# Side-chain choices in a minibinder against a Paenibacillus DUF3889 domain-containing protein

Target, the DUF3889 domain-containing protein: MRKFYMTALLAIVFTLNSPVGSAAPDYAKWGVIAVKAAQQKYNAEIIDYKHVGRTQIKPTLAEEKFKLWIRSKTGREFGVFVMVRFDPSDDQLQTILFSETDQWR

Starting minibinder, 84 residues: DMELVRAVARLLKASVRRRTSEEAQKHAIGLIAAHTEGAGRLSPEAIREYDRALRRAIANSSLPNVRALARKVLRLLQAKAASQ

This is the structural model for those sequences.
Amino acid sequence: MRKFYMTALLAIVFTLNSPVGSAAPDYAKWGVIAVKAAQQKYNAEIIDYKHVGRTQIKPTLAEEKFKLWIRSKTGREFGVFVMVRFDPSDDQLQTILFSETDQWR
Amino acid sequence: DMELVRAVARLLKASVRRRTSEEAQKHAIGLIAAHTEGAGRLSPEAIREYDRALRRAIANSSLPNVRALARKVLRLLQAKAASQ
């Protein structure tokens, strides 16, 4: 009984998302994760966003890197690199790392 | 999770208003698409916020490819709303 629901949910999800998956770059889902994580860590407004790139660290660990421009509640603006690390074989998130920067470019 | 939704919607609005590159405008639309695909459920308020942002991009972007992508993602969002 539970196996039927798991199989049906997976099939429905893949069917509903297959045509739309081509509408967004593969890194965009990691971008959503990065934006959410930065909002939670800094409790600040995100005023700009850039995808820096993807790095294959080893066969079971990849990194998508984003640069965010944020504005704190006091009005200070600064950049933060958000490194989203995951296992590319199953897209399982492993860790999120942050590195602050004073550069806007 | 309306803080995330507003942040993404504001990014798209700002990128279109500032007339950033085609890639920057499409990246912001891509965040909406990815969140819509990956969320189990979007609240009615989240759907309205993304709907408004996508319609604004369709009306205001001078870039045909950006308008086309925004229309495609708007249909995705509406299908998500109907299925919830």

The site combines a target helix (Tyr27 to Gln39), a strand (Glu45 to His51) and a loop around Ala23. Binder helix 1 rests Leu4 on the target helix and Leu11 on the strand. Helix 2 sets His27 and Leu31 against target Tyr49, while helix 4 meets the loop. All structures and binding effects described here are computed predictions, not laboratory measurements.

1. D1G is expected to make no real difference and is not kept. Binder Asp1, in the N-terminal loop, forms a salt bridge with target Lys36 that glycine cannot make. An ion pair at a mobile chain end may be worth little, though a new bridge from binder Arg18 to target Asp48 could also compensate.

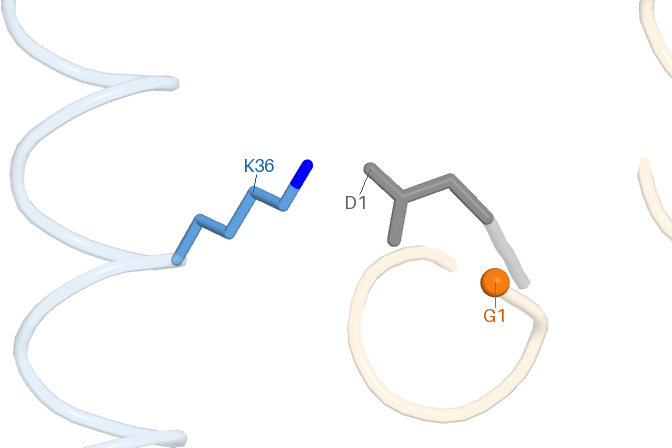
D1G beside target Lys36, with the old side chain gray, the new residue orange and the target blue. These views use one predicted model apiece and draw its polar contacts as dashes; the text counts only contacts that most of the models share.

2. A14R is expected to help greatly, and this mutant becomes the best design so far. Ala14, on binder helix 1, has no lasting contact with the target. Arginine reaches the target strand, pairing with Glu45, lying against Ile47 and hydrogen-bonding to its backbone. These additions plausibly outweigh the nearby positive charge of target Arg71, though they do not show that only arginine would serve.

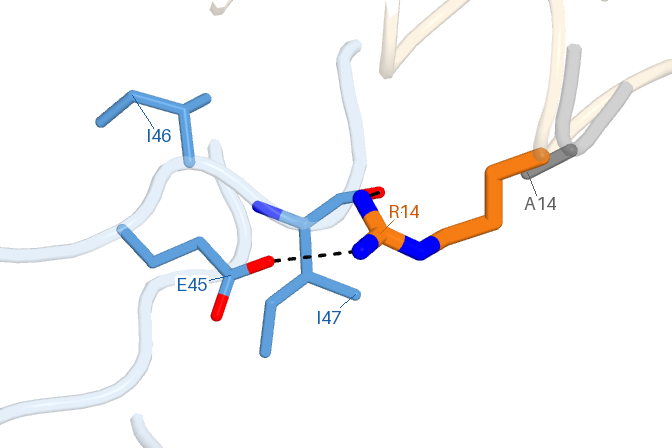
A14R with target Glu45, Ile46 and Ile47.

3. T20K is also predicted to help and is carried forward. Threonine in this binder loop does not engage the target, whereas the longer, positive lysine forms a salt bridge with target Asp48. Charge pairing is the likely benefit, although binder His27 also gains a hydrogen bond to target Tyr49, and binder Leu69 meets target Ala23.

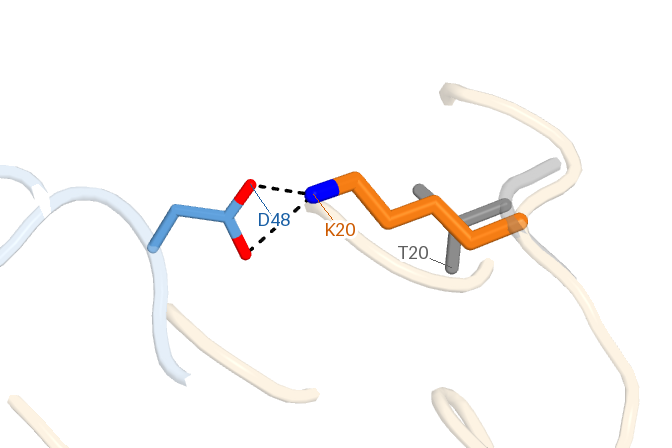
T20K with target Asp48.

4. L11F is expected to hurt, so leucine stays. Leu11 on binder helix 1 lies against target Asp48 and Tyr49, and phenylalanine extends this to Ile46 and Ile47. However, the binder shifts, losing its Glu3 backbone hydrogen bond to target Gln39, its Arg10 bridge to target Glu45 and its His27 packing against target Tyr27. The ring seems too bulky to fit without disturbing its surroundings.

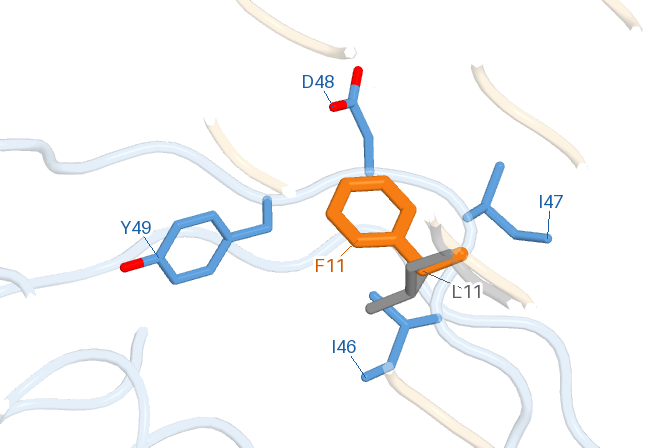
L11F with target Ile46 to Tyr49, the old binder overlaid on the new pose.

5. With E37W, predicted binding is about the same, and glutamate is retained. On binder helix 2, a hydrogen bond to target Ser22 gives way to tryptophan packing against target Val20. Binder Lys72 picks up a bond to Ser22, so the exchange may simply balance.

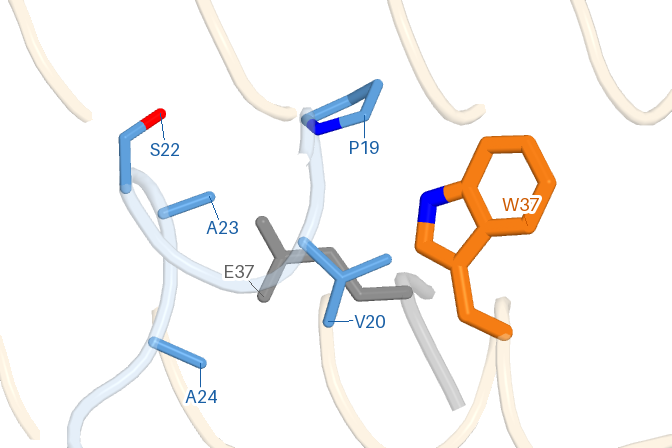
E37W with target Pro19, Val20, Ser22, Ala23 and Ala24.

6. L31I is expected to hurt badly and is rejected. Leu31, on binder helix 2, fits against target Gly31, Val32 and Tyr49. Isoleucine loses the glycine contact; binder Arg14 also leaves target Ile47, and binder His27 loses its bond to Tyr49. Glycine leaves a hollow on a helix surface, which leucine probably fills better than an isomer branched next to the backbone.

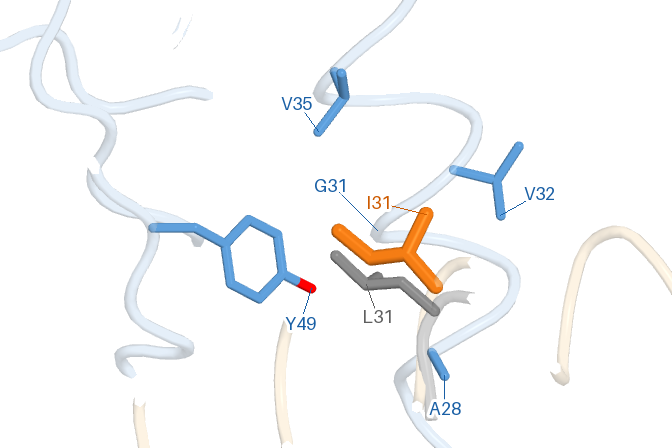
L31I with target Ala28, Gly31, Val32, Val35 and Tyr49.

7. D1Q is predicted to be neutral and is set aside. In the best design so far, binder Asp1 only grazes target Lys36, and glutamine finds no stable partner. There appears to be little to lose here.

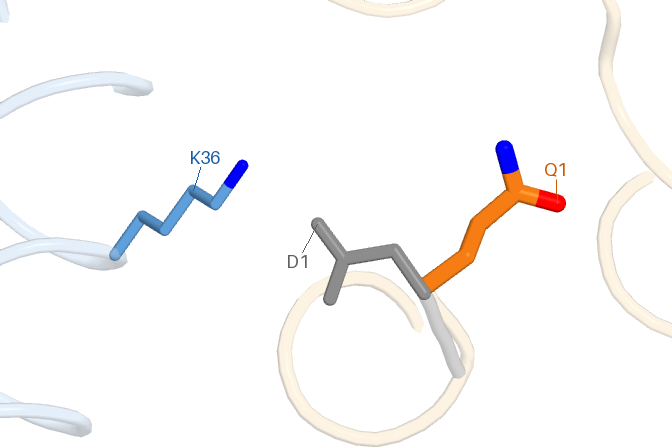
D1Q with target Lys36.

8. No appreciable change is expected from D1P either, so aspartate remains. Proline gives up the same faint contact with target Lys36, suggesting that the binder's first residue needs neither charge nor flexibility.

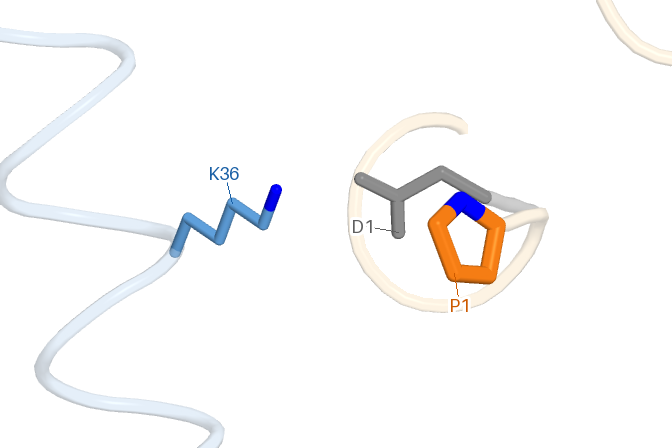
D1P with target Lys36.

9. H27Q is expected to help substantially and joins the best design so far. Histidine on binder helix 2 contacts target Tyr27, Tyr49 and His51, and hydrogen-bonds to Tyr49. Glutamine keeps only the Tyr49 packing and adds a hydrogen bond to the backbone of His51. Its flexible amide may suit the strand's backbone better than a rigid ring does, making a well-placed bond worth more than broader contact.

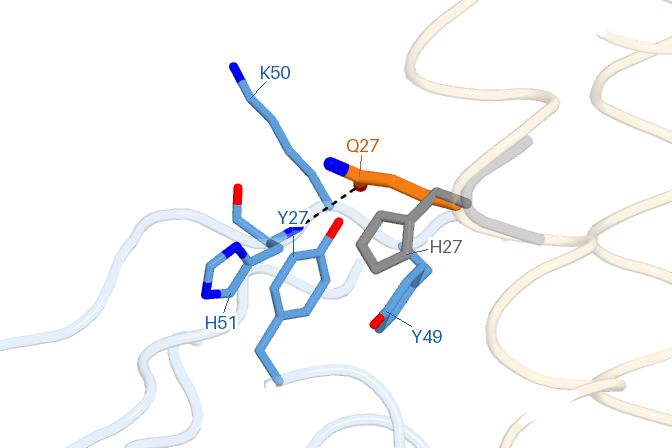
H27Q with target Tyr27, Tyr49, Lys50 and His51.

10. R10H leaves predicted binding much as it was and is not adopted. Arg10 on binder helix 1 pairs with target Glu45, which histidine scarcely reaches. Binder Arg14 also loses its Glu45 bridge, while its backbone partner changes from target Ile46 to Ile47. Ion pairing with Glu45 therefore looks dispensable.

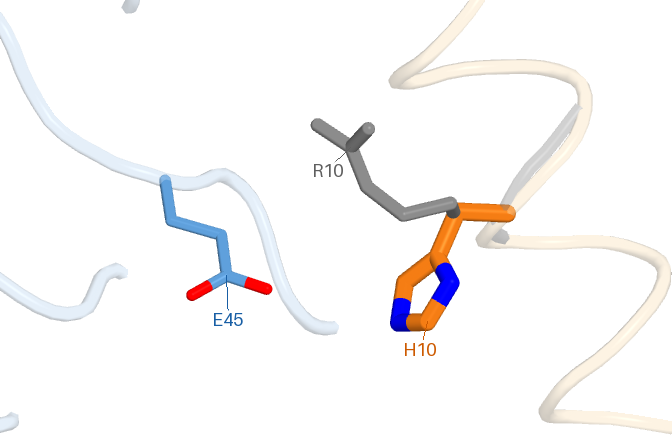
R10H with target Glu45.

11. L11D is predicted to hurt and is discarded. Binder Leu11 by now covers the target strand from Ile46 to Tyr49. Aspartate gives up that packing and puts a negative charge near target Asp48, and binder Gln27 loses contact with Tyr49. Lost hydrophobic burial and charge repulsion probably both contribute.

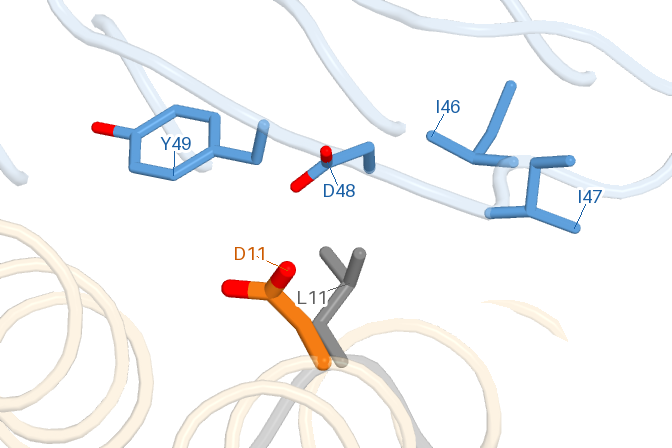
L11D with target Ile46, Ile47, Asp48 and Tyr49.

12. V73I is expected neither to help nor to hurt, and valine stays. Both side chains on binder helix 4 merely brush target Ala23, so the extra carbon seems to find nothing to fill. Binder Lys72 loses its packing against Ala23 at no evident cost.

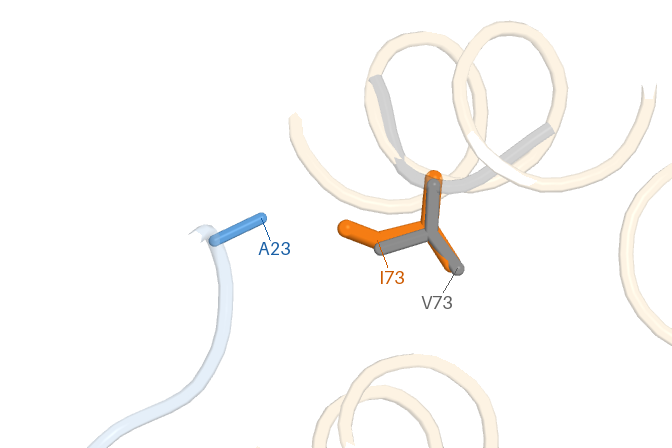
V73I with target Ala23.

13. The L31D substitution is expected to hurt, so leucine is kept. Aspartate still touches target Val32 and Tyr49, even hydrogen-bonding to the tyrosine, but loses Gly31. The binder moves, its Arg14 switching from target Glu45 to Asp48 and its Glu23 bonding to target Tyr27. As with isoleucine, uncovering Gly31 may be the cost; the contacts do not settle why the more conservative change fares worse.

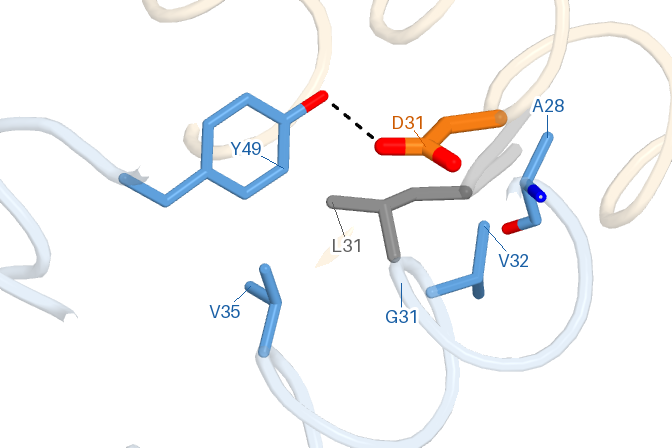
L31D with target Ala28, Gly31, Val32, Val35 and Tyr49.

14. E23S has essentially no predicted effect and is not retained. Neither glutamate nor serine at this position on binder helix 2 holds a target contact. The bond from binder Arg14 to the target Ile46 backbone disappears without apparent penalty.

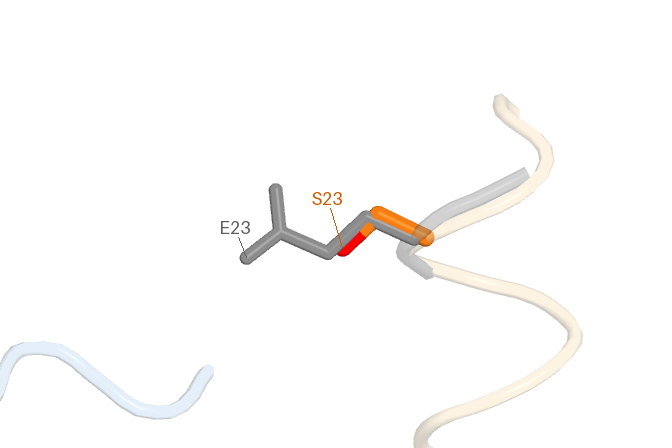
E23S, with no target residue near enough to draw.

15. For K72R the expected result is no change, and lysine stays. On binder helix 4, both residues lie against target Ala23 and hydrogen-bond to the Ser22 backbone. Arginine also reaches the backbone of target Gly21, but that bond may do little more than replace one to water.

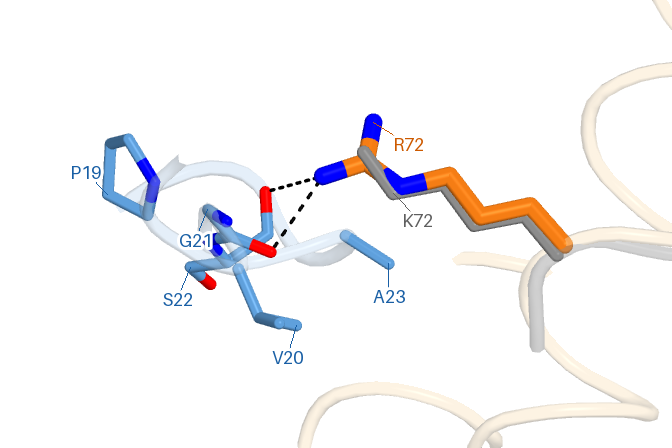
K72R with the target segment from Pro19 to Ala23.

16. E3N is likewise predicted to be neutral and is left out. This residue on binder helix 1 makes a backbone hydrogen bond to target Gln39, which survives the change of side chain. Binder Leu4 gains contact with target Val32, to no clear benefit.

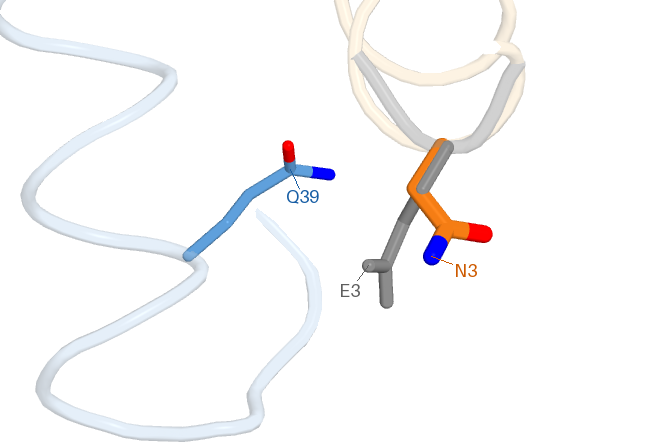
E3N with target Gln39.

17. D1A is expected to matter little and is not taken up. Binder Asp1 again pairs with target Lys36 in the best design so far, and alanine removes the bridge. No new contact compensates, which supports the view that this pair contributes little.

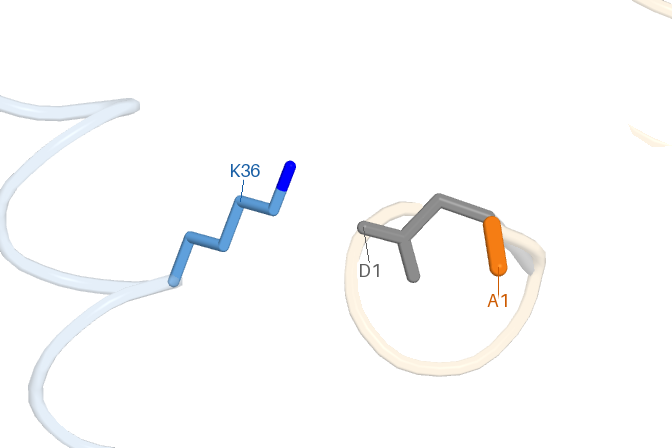
D1A with target Lys36.

18. R14S is predicted to leave binding about level, so arginine stays. Serine only skims target Ile47, giving up the packing there, the Glu45 bridge and the Ile46 backbone bond. Relief of repulsion from target Arg71 may offset this, or binder Lys20 and Gln27 may now make arginine less necessary. The contacts alone do not explain why gaining arginine matters so much and losing it so little.

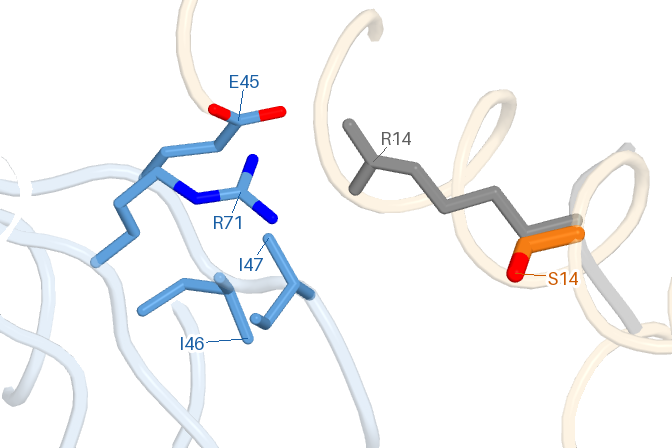
R14S with target Glu45, Ile46, Ile47 and Arg71.

The best design overall is A14R+T20K+H27Q. It is predicted to bind far better than the start, with a confidently modelled interface.

Final sequence: DMELVRAVARLLKRSVRRRKSEEAQKQAIGLIAAHTEGAGRLSPEAIREYDRALRRAIANSSLPNVRALARKVLRLLQAKAASQ

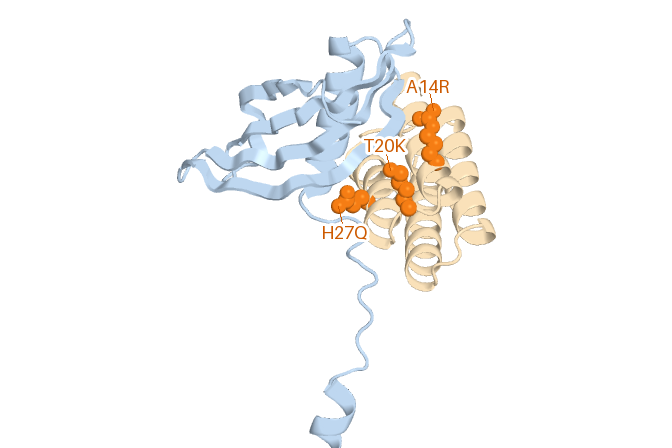
The final complex, with the target pale blue, the binder pale orange and the side chains of A14R+T20K+H27Q as orange spheres.

The predictions favor a binder that combines closely fitted leucines with polar contacts along the target strand. Binder Leu31 covers target Gly31, Val32 and Tyr49, and binder Leu11 covers target Ile46 to Tyr49. Around them, the favored residues are glutamine at binder position 27, bonding to the target His51 backbone, and lysine at position 20, facing target Asp48. At position 14, arginine is much preferred to alanine, although serine does about as well in the final design.

The changes to avoid are an aromatic ring at binder position 11, branching near the backbone at 31, and negative charge at either. Binder positions 1, 3, 10, 23, 37, 72 and 73 tolerate the substitutions tried, with no predicted gain from any of them.